# Design review: a minibinder against a DUF503 protein

The binder covers a β-sheet surface of a DUF503 domain-containing protein from Spartinivicinus, together with neighbouring loops and both ends of the target chain.

Target sequence: MVIQLLTLFFHLPGCRSLKEKRSRLGGLKDKFGRVTNVAITESDFHDLHQQAEWSVIIMAKDQSTVDRIIAQLELTIDQLDVLLIKITRERL

Starting minibinder, 86 residues: MEVDLELKKFVLTKSEKRLQVRAIFENDENGTGIYLILIASDEDDKFRITLSRADGREILDKEITPEQFEYMVDAIVEYAKRKAEQ

Predicted starting complex, target first:
Amino acid sequence: MVIQLLTLFFHLPGCRSLKEKRSRLGGLKDKFGRVTNVAITESDFHDLHQQAEWSVIIMAKDQSTVDRIIAQLELTIDQLDVLLIKITRERL
Amino acid sequence: MEVDLELKKFVLTKSEKRLQVRAIFENDENGTGIYLILIASDEDDKFRITLSRADGREILDKEITPEQFEYMVDAIVEYAKRKAEQ
């Protein structure tokens, strides 16, 4: 069993409201929010329009399954009107 | 960047109204850590996961589905069993 915490750091160029911020990032919650082995939420910068931090906990049988979920996250992020600046990973 | 943490404490608590798992993961070299809590309450059938830093900063506090709760409890229990066998 592998357990990994990801922290995702975003910039949202031109974002002017918290409503717009949630709209640009909502695809992450929509796609990953009910995945059985994943919990995901915004974890910091809640009141800033052009910055976001999201945290993701992944629990899977092996690292290759974790890596596939990370790849799916990155593909989803590429479709959103945001810039992924940094990912950090902590292996529990 | 990747950081490795180790399980330092695992507690499963069960009462008539609550099932709770607590797991503490820490890095011995720099004192960083993650406190993970999974809770289910019989009274309202709500399931929740909380992660916080060792200094008390909240990372995540979220209601989860029953399916997520069951999987995550089993995952932490399996993880703790493997560590005890080392």
């Amino acid at each position: 069993m592998v357990i990994q915490l990801l922290t995702l750091f975003f910039h949202l160029p031109g974002c002017r409201s918290l409503k717009e911020k949630r709209s640009r990032l909502g695809g992450l919650k929509d796609k990953f929010g009910r995945v059985t082995n994943v919990a995901i939420t915004e974890s910091d910068f809640h009141d800033l329009h052009q910055q976001a931090e999201w945290s993701v906990i992944i629990m899977a049988k092996d690292q290759s399954t974790v890596d596939r979920i990370i790849a799916q996250l990155e593909l989803t992020i590429d479709q959103l009107d945001v810039l992924l600046i940094k990912i950090t990973r902590e292996r529990l | 960047m990747e950081v490795d943490l180790e399980l330092k404490k695992f507690v499963l608590t069960k009462s008539e109204k609550r099932l709770q798992v607590r797991a503490i993961f820490e890095n011995d070299e720099n004192g960083t850590g993650i406190y993970l809590i999974l809770i289910a309450s019989d009274e309202d059938d709500k399931f929740r996961i909380t992660l916080s830093r060792a200094d008390g900063r909240e990372i995540l506090d979220k209601e989860i589905t029953p399916e997520q709760f069951e999987y995550m409890v089993d995952a932490i229990v399996e993880y703790a069993k493997r560590k005890a066998e080392q």

All structures and changes in binding described here are computed, and none has been measured. Each variant is built on the baseline, the best design so far, and compared with it. Substitutions are always in the binder.

## Leu51→Glu

Versus the baseline, the Leu51→Glu variant is probably a far weaker binder. Leu51, on binder strand 4, rests against target Leu5 and Ile57. With glutamate, no reliable complex emerges, plausibly because burying a charge against these hydrocarbon side chains is costly. Leucine stays.

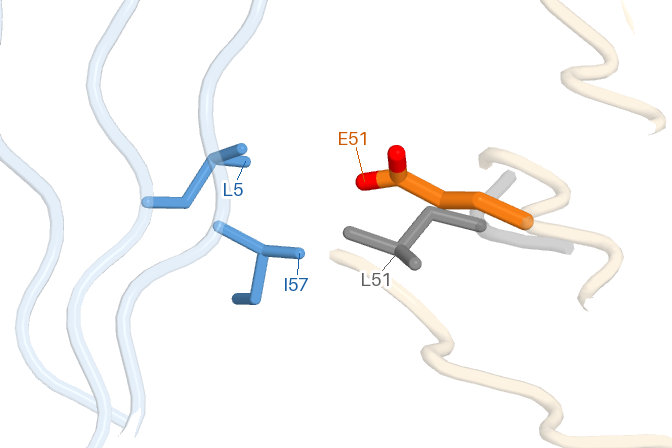
Leu51→Glu overlaid on the earlier pose near target Leu5 and Ile57, with the old side chain gray, the new one orange and target residues blue. Here and below, any dashes link polar atoms that lie close in one sampled model; the description keeps to bonds found in a majority of the models.

## Glu2→Ile and Leu60→Ile

For Glu2→Ile with Leu60→Ile, binding is expected to rise. In the binder's N-terminal loop, Ile2 keeps the contact with target Arg89 and adds Arg91. On strand 5, Ile60 retains target Thr41 but trades Ala39 and Ile40 for Ser55 and Ile57, while binder Lys62 gains a hydrogen bond to the target Ile40 backbone. Better packing at either site could be responsible, and both substitutions enter the baseline.

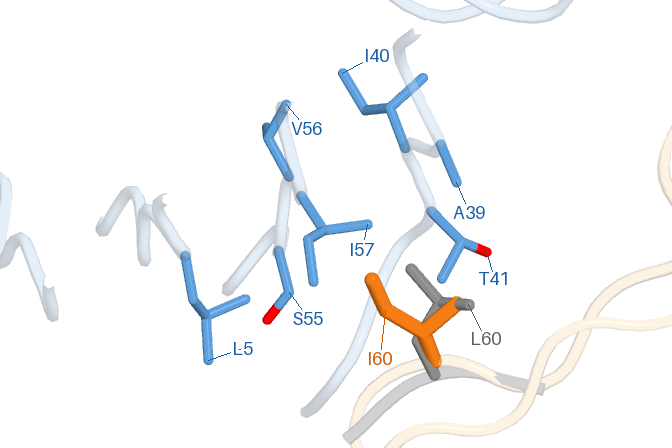
Leu60→Ile among target Ala39, Ile40, Thr41, Ser55 and Ile57.

## Leu36→Val and Lys62→Asp

Following Leu36→Val and Lys62→Asp, the design is predicted to bind more weakly. Shortening residue 36 on strand 3 removes its faint contact with target Ile57 and Met59. On strand 5, Asp62 exchanges the backbone bond to target Ile40 for a salt bridge with Lys29. Binder Tyr35 gains contacts, but binder Ile2, Ile34 and Leu51 lose some packing, which may outweigh the gains. Neither substitution is kept.

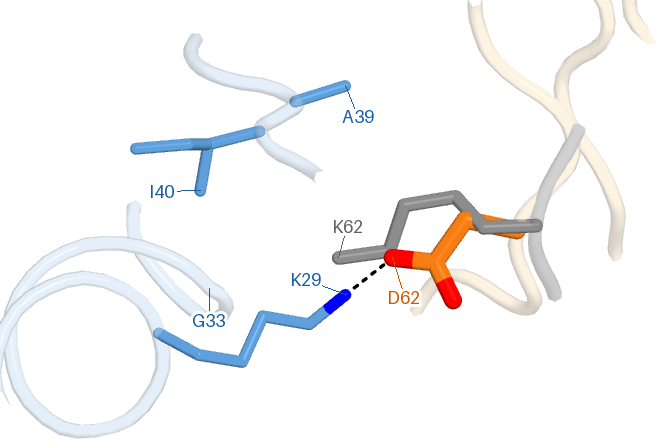
Lys62→Asp with target Lys29, Gly33, Ala39 and Ile40.

## Arg53→Phe and Arg57→Lys

Carrying Arg53→Phe and Arg57→Lys, the binder is expected to attach far less firmly. Phenylalanine on strand 4 cannot replace the salt bridge to target Glu90. Loop residue 57, which paired with target Asp44 and Glu53, now holds only Asp44, and the binder's N-terminus loses its backbone bonds to target Arg89. Reduced charge pairing is a likely contributor, and both arginines stay.

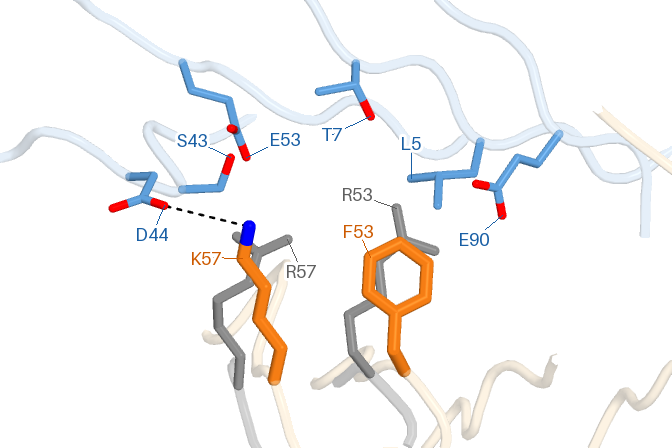
Arg53→Phe and Arg57→Lys near target Asp44, Glu53 and Glu90.

## Leu5→Glu and Glu67→Lys

There is reason to expect that Leu5→Glu with Glu67→Lys makes binding much weaker. Binder Leu5 pairs its backbone with target Arg91 and lies against Leu92, whereas Glu67, on the binder's helix, only grazes target Thr36. The variant cannot be placed with confidence and is dropped. Losing the hydrophobic contact seems the likelier cause, though the substitutions are not tested separately.

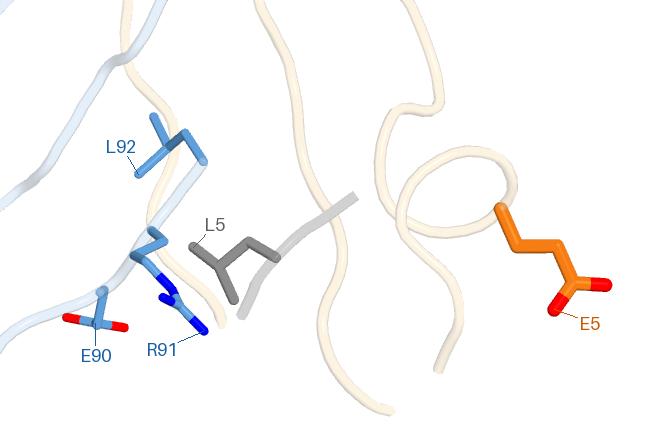
Leu5→Glu overlaid on the earlier pose beside target Glu90, Arg91 and Leu92.

## Arg53→Asn and Met72→Tyr

Against the baseline, the variant with Arg53→Asn and Met72→Tyr is probably much the weaker binder. It has no dependable bound structure and is set aside. Asparagine lacks the charge that paired with target Glu90, and a rigid tyrosine may not fit where the helix's flexible Met72 meets target Asn37, Val38, Ala39 and Met59. Either could account for the loss.

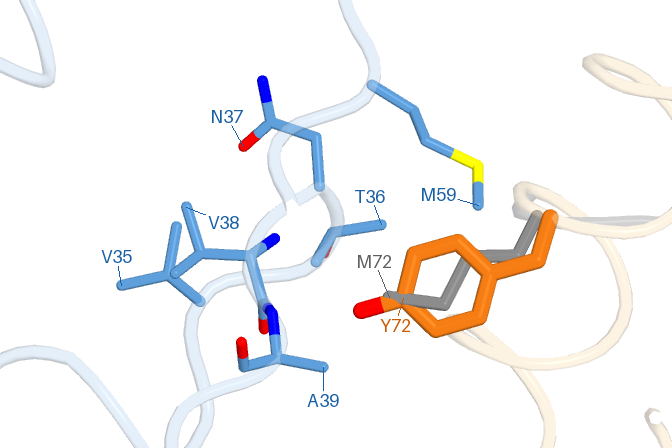
Met72→Tyr with target Asn37, Val38, Ala39 and Met59.

## Ile59→Leu

For Ile59→Leu, the prediction is that binding roughly holds. Ile59, on strand 5, sits against target Leu5, while leucine only brushes that residue and nearby polar ones. The exact shape of this side chain appears to matter little. The baseline is unchanged.

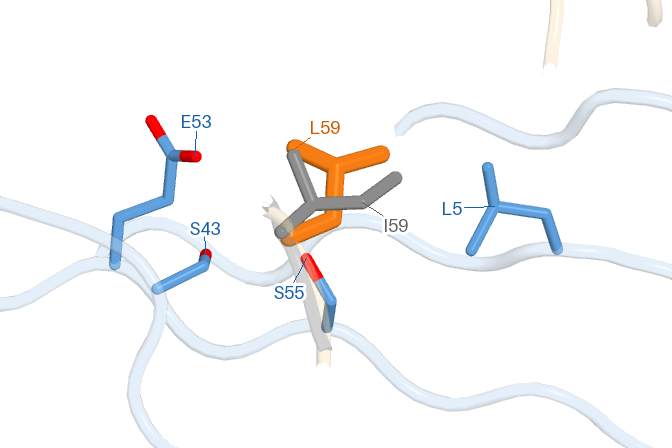
Ile59→Leu near target Leu5, Ser43, Glu53 and Ser55.

## Val3→Ile and Tyr71→Phe

After Val3→Ile and Tyr71→Phe, modelled binding is about as strong as before. Residue 3 bonds to target Arg89 and Arg91 through its backbone, and isoleucine preserves this. On the helix, Phe71 loses tyrosine's hydrogen bond to the target Met59 backbone but still covers Thr36, Asn37 and Met59, suggesting that the ring matters more than the hydroxyl. Neither substitution is adopted.

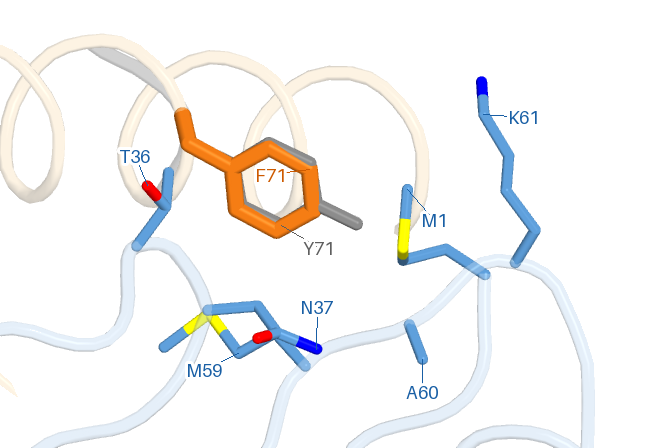
Tyr71→Phe beside target Thr36, Asn37 and Met59.

## Asp4→Ser and Arg82→Glu

With Asp4→Ser and Arg82→Glu, the binder is predicted to attach more firmly. Near the end of the helix, Arg82 scarcely reaches target Met1, whereas Glu82 hydrogen-bonds to its backbone. Ser4 gives up a salt bridge to target Arg91, and binder Met1 loses its backbone bond to target Arg89. An acid may suit the target's N-terminus well enough to offset these losses, but neither substitution can be credited alone. Both are carried forward.

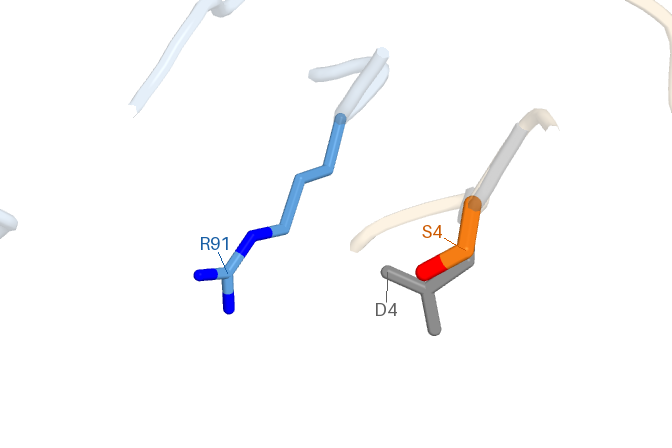
Asp4→Ser beside target Arg91.

## Leu5→Tyr

There are grounds to expect that Leu5→Tyr strengthens binding. Tyrosine keeps the backbone bond to target Arg91 and the contact with Leu92, and adds packing and a hydrogen bond with Glu90, although binder Ile34 loses touch with target Leu5. A ring with a polar tip seems well matched to neighbouring hydrophobic and acidic residues. Tyr5 joins the baseline.

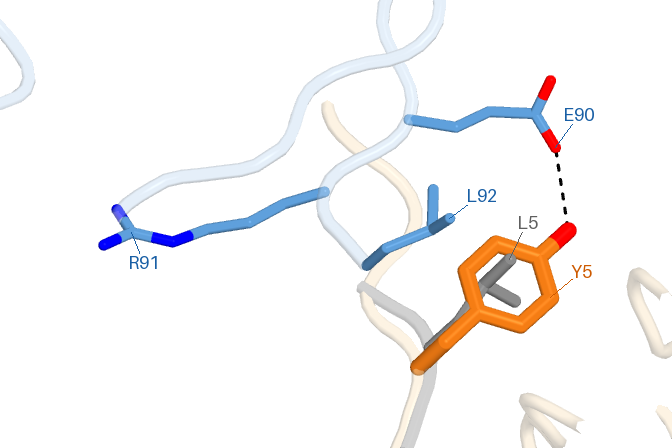
Leu5→Tyr with target Glu90, Arg91 and Leu92.

## Gln68→Trp

Compared with the baseline, the Gln68→Trp variant is probably a far weaker binder. From the helix, Gln68 hydrogen-bonds to the target backbone at Gly33, Val35 and Val38. Tryptophan keeps only the Val38 bond and shifts its packing toward target Ala39 and Ile57, while binder Tyr71 loses its bond to target Met59. Extra bulk apparently cannot replace the amide's hydrogen bonds, so Gln68 remains.

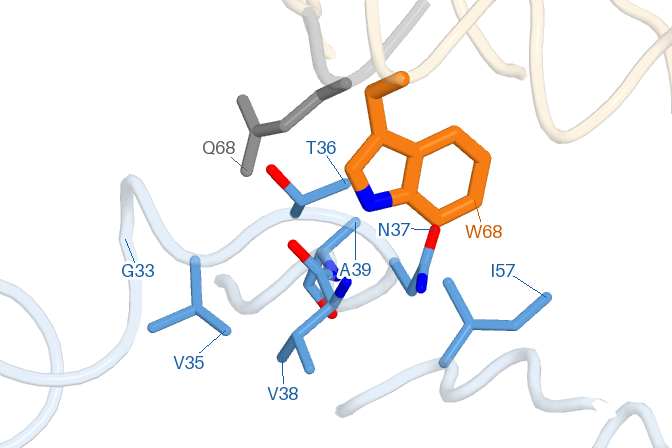
Gln68→Trp among target Gly33, Val35, Val38, Ala39 and Ile57.

## Met72→Glu

For Met72→Glu, binding is expected to fall sharply. Glutamate still touches target Met59 but loses Asn37, Val38 and Ala39, and nearby binder Gln68 loses its bond to target Gly33. A charge seems to suit this largely nonpolar patch poorly and to unsettle the adjoining contacts. Methionine is retained.

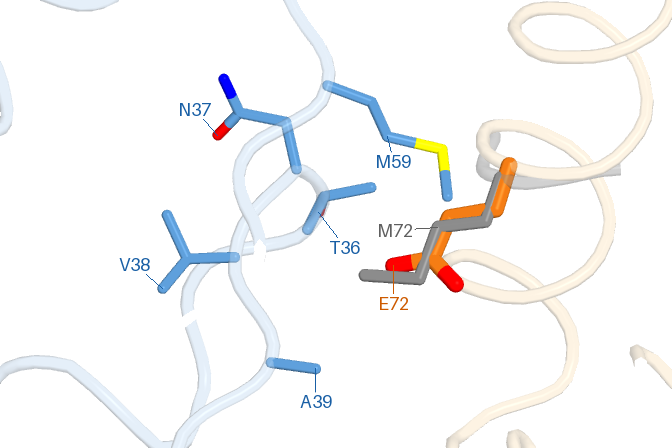
Met72→Glu near target Asn37, Val38, Ala39 and Met59.

## Glu58→Ile

Following Glu58→Ile, the design is computed to bind about as strongly as before. This loop position only skims target Ser43 with either side chain. Binder Ile49, Ile60 and Lys62 gain contacts without evident benefit, and the baseline stands.

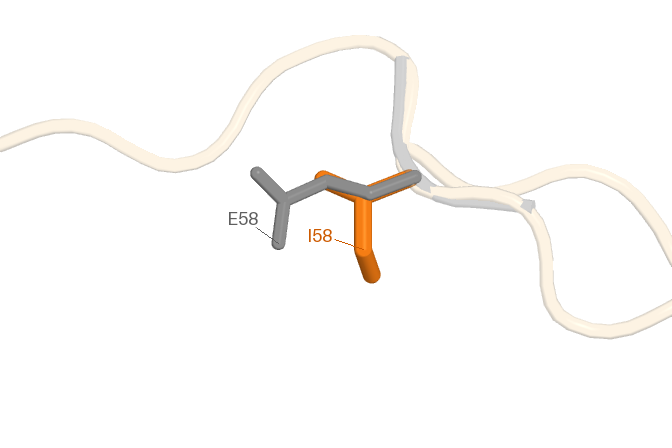
Glu58→Ile, with no target residue close enough to draw.

## Val3→Thr and Tyr71→Phe

Carrying Val3→Thr and Tyr71→Phe, the binder is expected to attach with similar firmness. Thr3 maintains the backbone bond to target Arg91, and Phe71 again keeps the ring's packing without the bond to target Met59. This supports some tolerance at both positions, though neither substitution is kept.

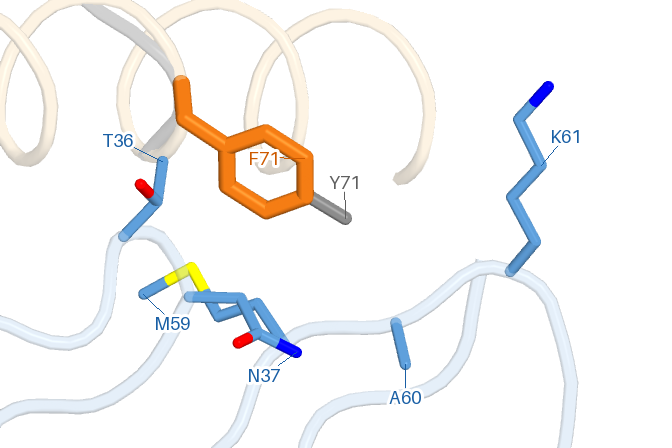
Tyr71→Phe with target Thr36, Asn37, Met59, Ala60 and Lys61.

## Leu51→Asn and Glu67→Asp

There is reason to expect that Leu51→Asn with Glu67→Asp greatly weakens binding. Asn51 no longer engages target Leu5 and Ile57, Asp67 loses a marginal contact with target Thr36, and binder Glu78 leaves target Met1. Given the result for Leu51→Glu alone, polarity at position 51 is the main suspect, here even without a charge. The variant is discarded.

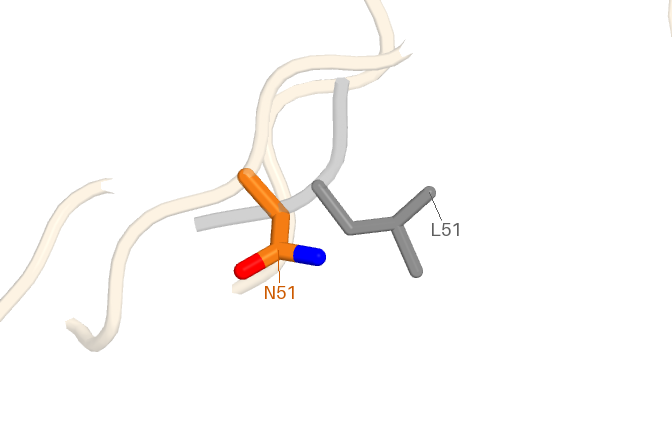
Leu51→Asn, with the old binder overlaid on the new pose and no target residue close enough to draw.

## Arg57→Lys and Ile59→Leu

Versus the baseline, the variant with Arg57→Lys and Ile59→Leu is probably about as good a binder. Lys57 forms salt bridges with both target Asp44 and Glu53, and Leu59 keeps the contact with target Leu5. Lysine can apparently stand in for arginine here, which points toward Arg53→Phe as the larger problem in the earlier pairing. The baseline does not change.

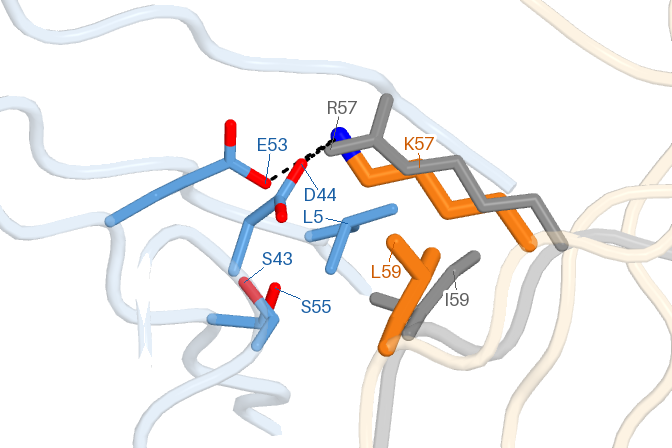
Arg57→Lys and Ile59→Leu near target Leu5, Asp44 and Glu53.

## Met1→Asp and Ile60→His

For Met1→Asp with Ile60→His, predicted binding falls. Asp1 loses only a glancing contact with target Arg89. His60 gains hydrogen bonds to the target backbone at Ala39 and Ser55 but gives up packing against Ile57. The polar bonds may not repay that loss, although an effect of Asp1 cannot be excluded. Neither is retained.

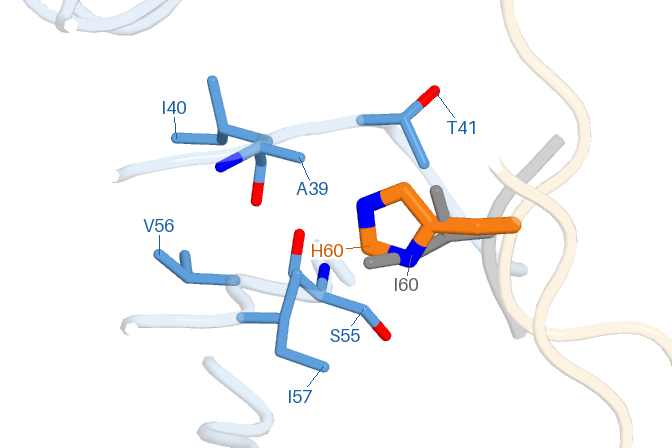
Ile60→His among target Ala39, Thr41, Ser55 and Ile57.

## The final design and what the target favors

The best design carries Glu2→Ile, Asp4→Ser, Leu5→Tyr, Leu60→Ile and Arg82→Glu. Its interface is confidently modelled, and it is predicted to bind far better than the starting design.

Final sequence: MIVSYELKKFVLTKSEKRLQVRAIFENDENGTGIYLILIASDEDDKFRITLSRADGREIIDKEITPEQFEYMVDAIVEYAKEKAEQ

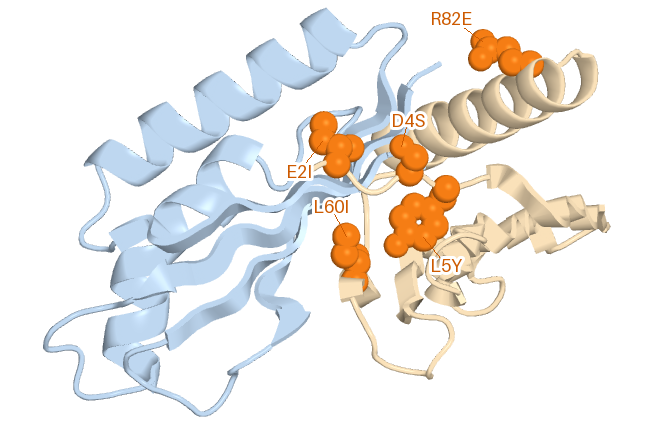
The final complex, with the target pale blue, the binder pale orange and side chains that differ from the start as orange spheres.

The predictions favor a hydrophobic centre, with binder Leu51 on target Leu5 and Ile57, binder Ile60 also reaching target Ile57, and binder Met72 against target Val38, Ala39 and Met59. Around it they favor specific polar partners: glutamine at binder position 68 for the backbone of the target loop, probably arginine at 53 for target Glu90, and either arginine or lysine at 57 for target Asp44 and Glu53.

At the target's C-terminus, they favor backbone pairing with the binder's N-terminal loop and a tyrosine at binder position 5 that spans target Glu90 and Leu92. Binder Ile2, Ser4, Ile60 and Glu82 are supported only as members of pairs. Positions 3, 59 and 71 tolerate conservative changes, and position 58 accepts isoleucine. The predictions argue against polar residues at 51, glutamate at 72 and tryptophan at 68 and, less certainly, against an acid at 5, histidine at 60 or losing the positive charge at 53.